The target is a bacterial MIP18 family-like domain-containing protein.

Target sequence: MTDKNIDETKTIPSEEEIKNVLMAVEDPEIHINIIDLGLIYKIERDEINHQVSVDMTLTTPACPYGPQLLGQTHAILARLPNVKDVKINTVWSPKWDPRVHASESAQMMLGLI

Starting binder: SKAEELIKVLEKLIKVFDDEDFRYYLRKKIKDVKNGDMSEENIRDNLEYFKEVLKEKLKAMGLEAAELLHQ

Folding the sequences together gives this model.
């Protein structure tokens, strides 16, 4: 708790700033970031507790890169300024569907359009 | 309980994975489970997922050892 520079008079990063840093996290096989893939279902900001929570899914339940993605996502969010706590909820509903959840550019890269 | 089972699986994952970011995530997740910050359904789904992750990791570790011995 005291080993991180927290200025309680300052706000935590905005949802857009959080999304921008998450773009650095890529699926290591596909090389598409988790935002464009649509793996982040919800971002919650708690200004009172200086907490960031995300609902995150994986491309399949058997994704071999799940541990790496969960670790990278946690680490990048934990480095955000004025964030005391990070929660990552791994969720499976709704089922990930790239035609629904992935961005247009990601769908093009995946050969869906 | 399912919560206790999940904690035990997460503890085993910490022992077998070398990825420090994932290990840090696992330690934080254990704390969340102990604090009651997960629904019963979320606990059950995560237990199923992480049991499979552990199973596949142990299988990969055994396969790698067998390959090294074969050389």
């Amino acid at each position: 708790m005291t080993d991180k520079n927290i200025d309680e008079t300052k706000t935590i990063p905005s949802e857009e700033e959080i999304k921008n840093v998450l773009m650095a996290v890529e699926d290591p096989e596909i090389h598409i970031n988790i935002i464009d893939l649509g793996l982040i279902y919800k971002i919650e900001r708690d200004e009172i507790n200086h907490q960031v929570s995300v609902d995150m899914t994986l491309t399949t339940p058997a994704c071999p890169y799940g541990p790496q993605l969960l670790g990278q996502t946690h680490a990048i969010l934990a480095r955000l300024p004025n964030v005391k706590d990070v929660k990552i909820n791994t969720v499976w509903s709704p089922k990930w569907d790239p035609r629904v959840h992935a961005s247009e550019s990601a769908q093009m890269m995946l050969g869906l359009i | 309980s399912k919560a206790e089972e999940l904690i035990k699986v997460l503890e085993k994952l910490i022992k077998v994975f070398d990825d420090e970011d994932f290990r840090y995530y696992l330690r934080k997740k254990i704390k969340d489970v102990k604090n009651g910050d997960m629904s019963e359904e979320n606990i059950r789904d995560n237990l199923e997922y992480f049991k499979e992750v552990l199973k596949e990791k142990l299988k990969a570790m055994g396969l790698e050892a067998a390959e090294l011995l074969h050389q």

All structures and binding effects described here are computed, not measured.

## Mutant 1

What does Asp21Asn + Phe50Val do to the starting binder?

Prediction: Affinity is lower. Asn21 keeps aspartate's contacts with target Gly71 and Ala75, but Val50 no longer reaches target Leu70, and binder Phe22 loses it too. Thinner hydrophobic packing is the likely cost. The starting binder remains the incumbent, the best design so far.

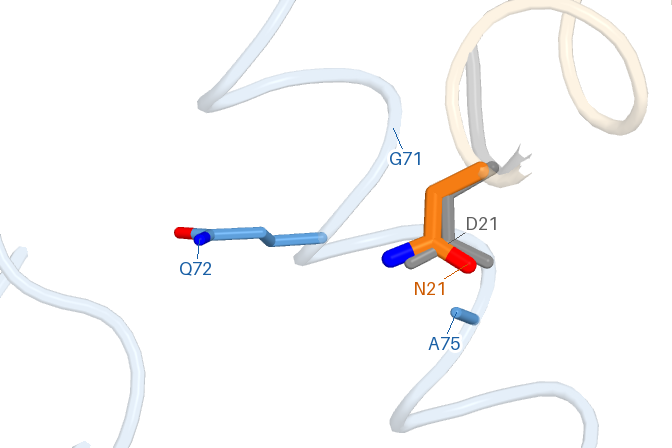
Asp21Asn is shown near target Gly71, Gln72 and Ala75, with the old side chain gray, the new one orange and target residues blue. Each close-up shows one of several predicted models, with close polar atoms joined by dashes; only those that persist from model to model count as bonds in the text.

## Mutant 2

How does Tyr25Gln + Tyr49Ile fare?

Prediction: Affinity is far lower, with no reliable bound structure. In the incumbent, Tyr25 lies against target Leu70, His74 and Ile88, and Tyr49 against target Leu58, Pro61 and Trp92. Smaller side chains probably cannot cover these largely nonpolar surfaces, though either swap could be responsible.

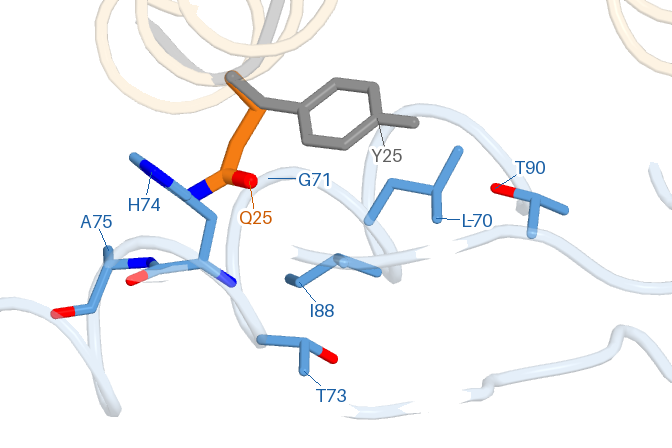
Tyr25Gln is overlaid on the incumbent's pose near target Leu70, His74, Ile88 and Thr90.

## Mutant 3

What comes of Asn42Gln + Glu52Gln, both in helix 3?

Prediction: Affinity is higher, and this mutant becomes the incumbent. Position 42 shifts from grazing target Thr90 and Val91 to grazing target Asn89, while position 52 has no lasting contact before or after, so direct contacts explain little. Elsewhere, binder Asp32 gains a salt bridge to target Lys87, and binder Tyr25 moves its hydrogen bond from target Thr90 to the target's Ile88 backbone.

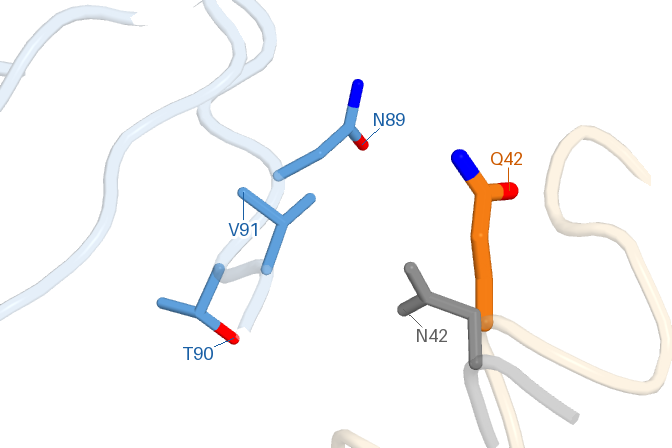
Asn42Gln appears beside target Asn89, Thr90 and Val91.

## Mutant 4

What does adding Asn46Gln + Glu56Arg to the same helix do?

Prediction: Affinity is higher, and both swaps join the incumbent. Asn46 only brushes target Thr90, whereas the longer Gln46 rests on target Asn89. Arg56 replaces an unengaged glutamate, hydrogen-bonding to the backbone of target Pro61 and touching target Ala62. Either swap, or both, may supply the gain.

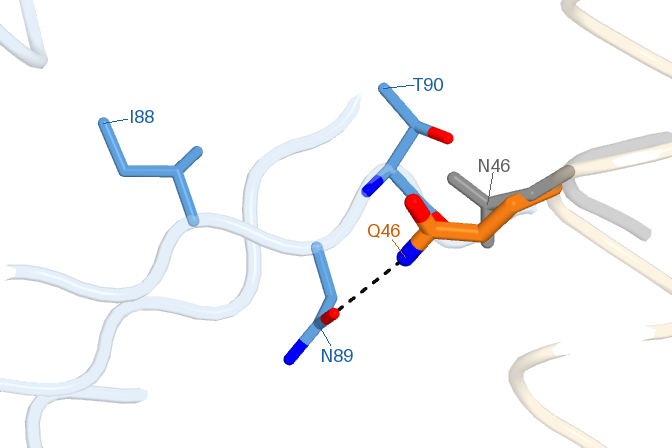
Asn46Gln is drawn with target Ile88, Asn89 and Thr90.

## Mutant 5

How does helix 2 take Lys28Phe + Lys31Arg?

Prediction: Affinity is about the same, so the incumbent stays. Phe28 packs against target His74, which lysine only skims. Arg31 adds a salt bridge to target Asp85 but also nears the positive target Lys87, so attraction and repulsion may cancel.

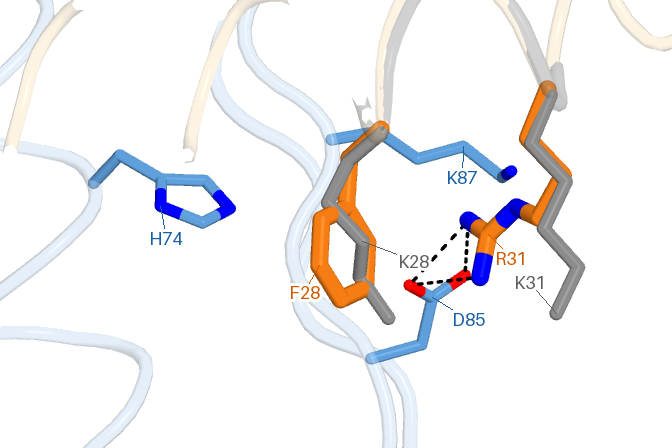
Lys28Phe + Lys31Arg is shown with target His74, Asp85 and Lys87.

## Mutant 6

What is the effect of Tyr25His + Gln42Lys?

Prediction: The pair gives much lower affinity and no dependable binding pose. Gln42 has only a glancing contact with target Asn89, so suspicion falls on position 25. Histidine's smaller, more polar ring may replace neither tyrosine's packing nor its hydrogen bond to the target's Ile88 backbone.

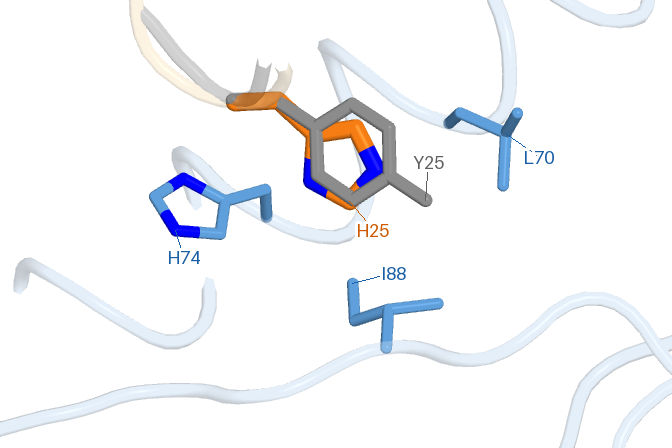
Tyr25His is laid onto the incumbent's pose beside target Leu70, His74 and Ile88.

## Mutant 7

Where does Phe17Tyr + Tyr24Glu leave the binder?

Prediction: Affinity is essentially unchanged, and neither swap is kept. Either ring at loop position 17 sits on target Pro67. Glu24 gives up most of tyrosine's contact with target His74, suggesting that this contact is dispensable.

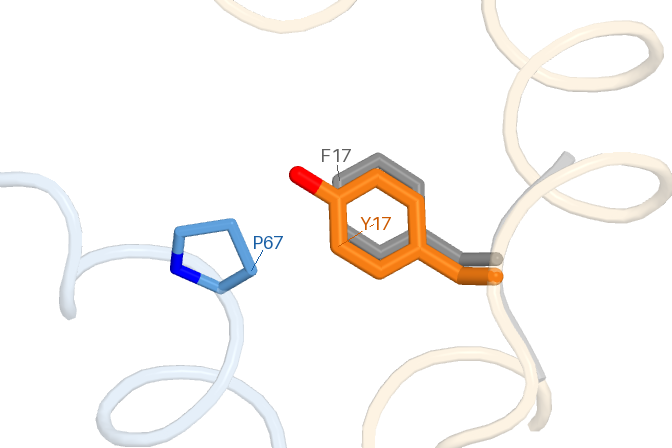
Phe17Tyr appears next to target Pro67.

## Mutant 8

What happens with Lys28Tyr + Gln46Tyr?

Prediction: Affinity comes out lower, despite new hydrogen bonds from Tyr28 to target Asp85 and from Tyr46 to the backbone of target Ile88 and Thr90. Binder Phe22 loses target Leu70, and binder Tyr25 loses its bond to target Ile88. The added rings may unsettle the existing fit.

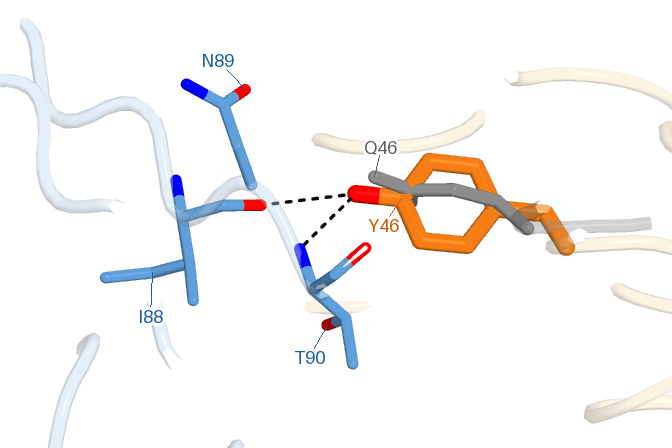
Gln46Tyr is shown beside target Ile88, Asn89 and Thr90.

## Mutant 9

How does Tyr25Leu + Tyr49Arg compare with the incumbent?

Prediction: Its affinity is far lower, and its placement is uncertain. Leucine is hydrophobic but lacks tyrosine's reach and hydroxyl. Arginine brings a charge to where Tyr49 meets target Leu58, Thr90 and Trp92. Both changes plausibly hurt.

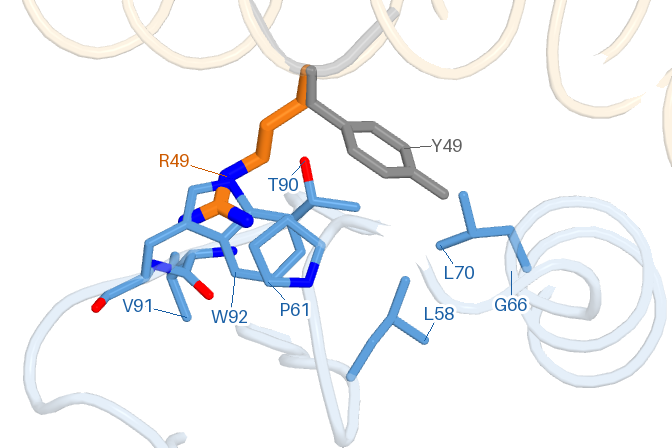
Tyr49Arg is superimposed on the incumbent's pose near target Leu58, Pro61, Thr90 and Trp92.

## Mutant 10

What follows from Lys28Phe + Asp37Glu?

Prediction: Affinity holds about level, and the incumbent stands. Phe28 again settles against target His74 without evident benefit. In the binder's loop, Glu37 preserves the salt bridge to target Lys87, although the longer acid approaches the negative target Asp85.

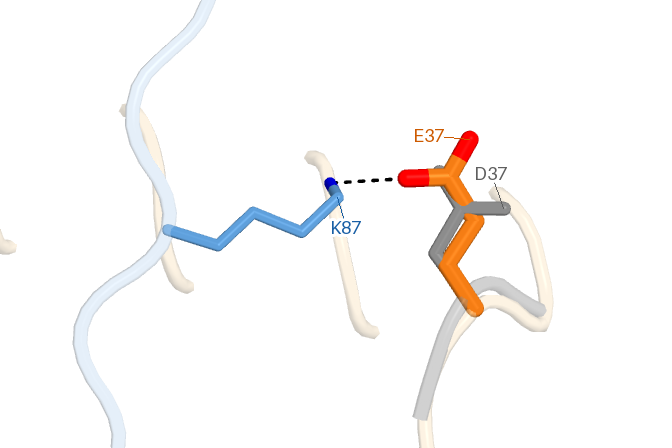
Asp37Glu is drawn with target Lys87.

## Mutant 11

What does Asp21Gly + Tyr49Arg do?

Prediction: Much lower affinity results, with no trustworthy complex. Glycine removes the side chain that touches target Gly71 and Ala75, and may loosen helix 2. Tyr49Arg is shared with mutant 9, which points to the lost ring without isolating its effect.

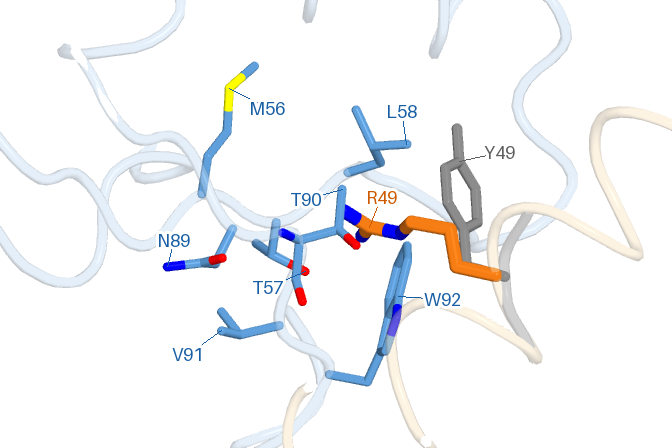
Tyr49Arg is overlaid on the incumbent's pose near target Leu58, Thr90 and Trp92.

## Mutant 12

How does the binder respond to Phe17Tyr + Phe50Ala?

Prediction: Affinity is lower. Tyr17 still meets target Pro67 and is tolerated in mutant 7, making Ala50 the likelier cause. As in mutant 1, binder positions 50 and 22 both lose target Leu70, suggesting that the two phenylalanines pack cooperatively.

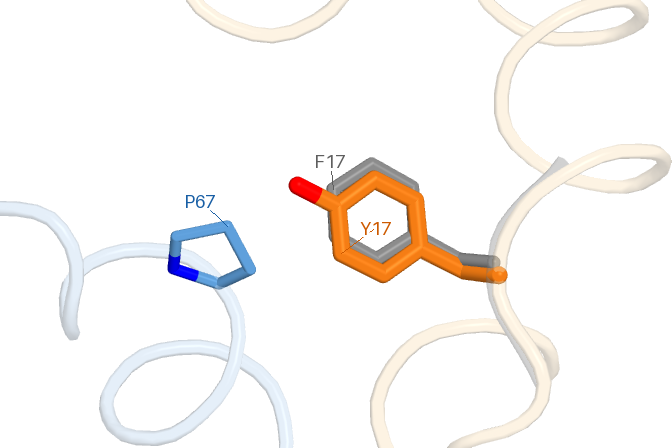
Phe17Tyr is shown alongside target Pro67.

## Mutant 13

What is the outcome of Phe22Met + Gln46Met?

Prediction: Affinity is far lower. Met22 keeps target Pro67 but lets go of target Leu70, as does binder Phe50. Met46 trades packing against target Asn89 for a faint touch on target Thr90. A flexible chain may be a poor substitute for the ring at 22, though both swaps could contribute.

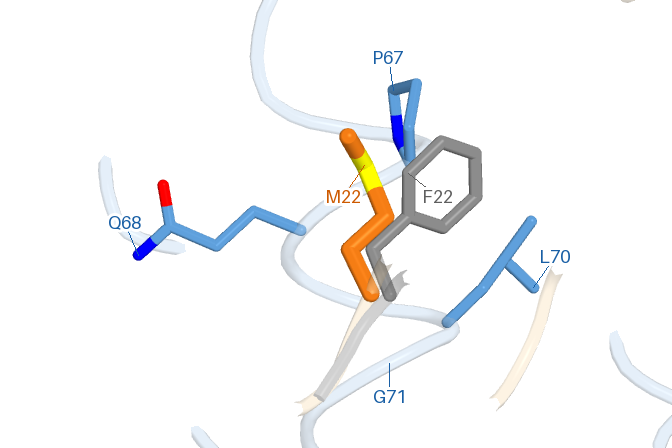
Phe22Met appears with target Pro67, Gln68, Leu70 and Gly71.

## Mutant 14

What does Asp32Leu + Asp45Arg bring?

Prediction: This mutant has much lower affinity. Leu32 still touches target Lys87 but cannot pair with its charge, and the salt bridge from binder Asp37 disappears too. Arg45 loses aspartate's slight contact with target Trp92. Lost charge pairing is a plausible cause.

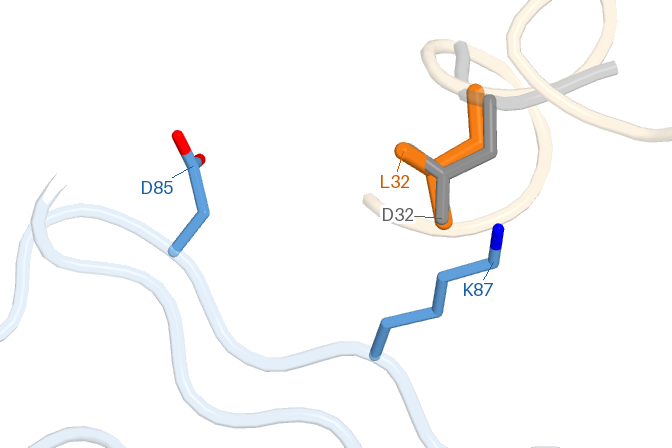
Asp32Leu is drawn beside target Asp85 and Lys87.

## Mutant 15

How does Asp19Glu + Phe22Asn turn out?

Prediction: Affinity is far lower, and no bound arrangement is convincing. The conservative swap at loop position 19 alters a residue that merely grazes target Gln68. More probably, small, polar Asn22 cannot replace phenylalanine against the nonpolar target Pro67 and Leu70.

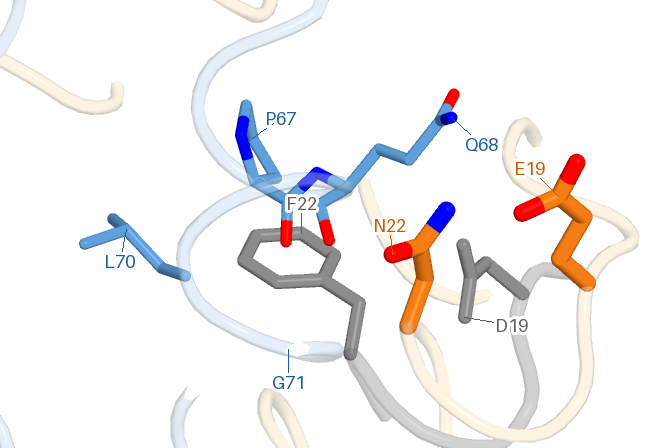
Asp19Glu + Phe22Asn is laid onto the incumbent's pose near target Pro67, Gln68, Leu70 and Gly71.

## Mutant 16

What about Phe22Val + Arg56Lys?

Prediction: Affinity ends up much lower. Val22 touches target Pro67 and Gln68, but both it and binder Phe50 miss target Leu70. Lys56 retains target Ala62 while losing arginine's hydrogen bond to target Pro61. Either loss may matter, but hydrophobicity alone seems insufficient at 22.

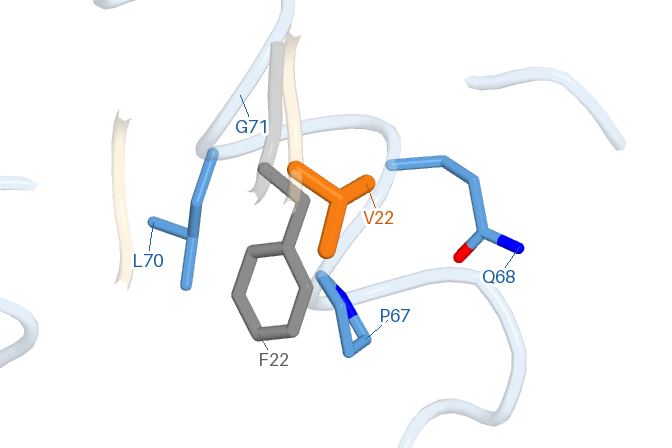
Phe22Val is shown with target Pro67, Gln68, Leu70 and Gly71.

## Mutant 17

What results from Tyr24Gln + Gln46Trp?

Prediction: Affinity is far lower. Gln24 largely releases target His74, a loss tolerated in mutant 7. Trp46 bonds to the backbone of target Thr90, but binder Tyr49 loses that residue and binder Tyr25 loses its bond to target Ile88. As in mutant 8, a ring at 46 appears to disturb its neighbors.

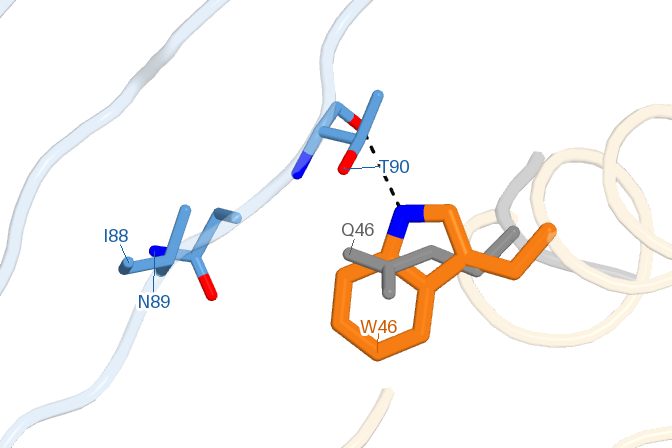
Gln46Trp appears beside target Ile88, Asn89 and Thr90.

## Mutant 18

How does Lys28Ala + Asp37Glu perform?

Prediction: Affinity is roughly unchanged, and the incumbent remains. Ala28, like lysine, only skims target His74, and Glu37 keeps the salt bridge to target Lys87. The match with mutant 10 suggests that a ring at 28 adds little.

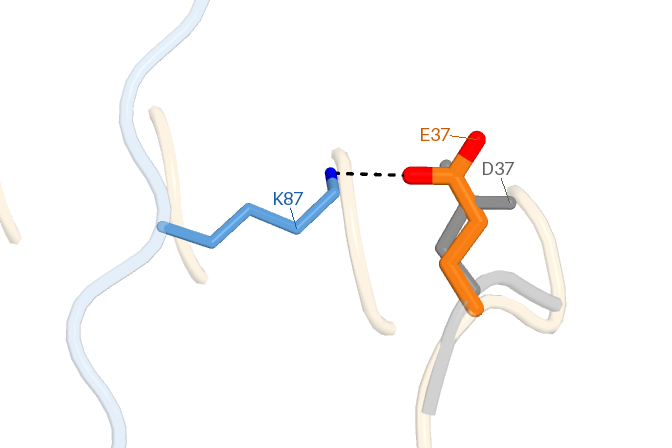
Asp37Glu is shown next to target Lys87.

## What this target wants

The best design overall is mutant 4, which carries Asn42Gln + Asn46Gln + Glu52Gln + Glu56Arg and has higher predicted affinity than the starting binder.

Final binder: SKAEELIKVLEKLIKVFDDEDFRYYLRKKIKDVKNGDMSEEQIRDQLEYFKQVLKRKLKAMGLEAAELLHQ

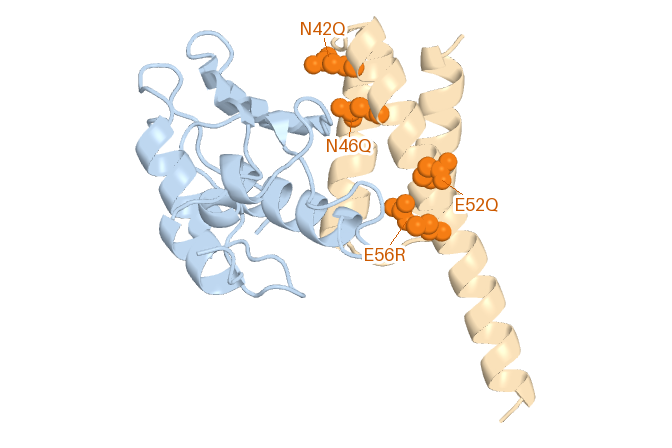
The final complex shows the target in pale blue, the binder in pale orange and the side chains changed from the start as orange spheres.

The predictions favor an aromatic core on the binder: Phe22 and Phe50 against target Leu70, Tyr25 across target Leu70, His74 and Ile88, and Tyr49 against target Leu58 and Trp92. Around it, they favor acids at binder positions 32 and 37 facing target Lys87, Gln46 on target Asn89, and Arg56 reaching the target's Pro61 backbone. The binder's glutamines at 42 and 52 are favored together, for unclear reasons, while its positions 17, 24, 28 and 31 accept some variation.

Because the swaps come in pairs, these individual roles are inferences. On that footing, the predictions argue against replacing the core rings, removing the acids near target Lys87, or putting a bulky ring at binder position 46, even one that adds hydrogen bonds.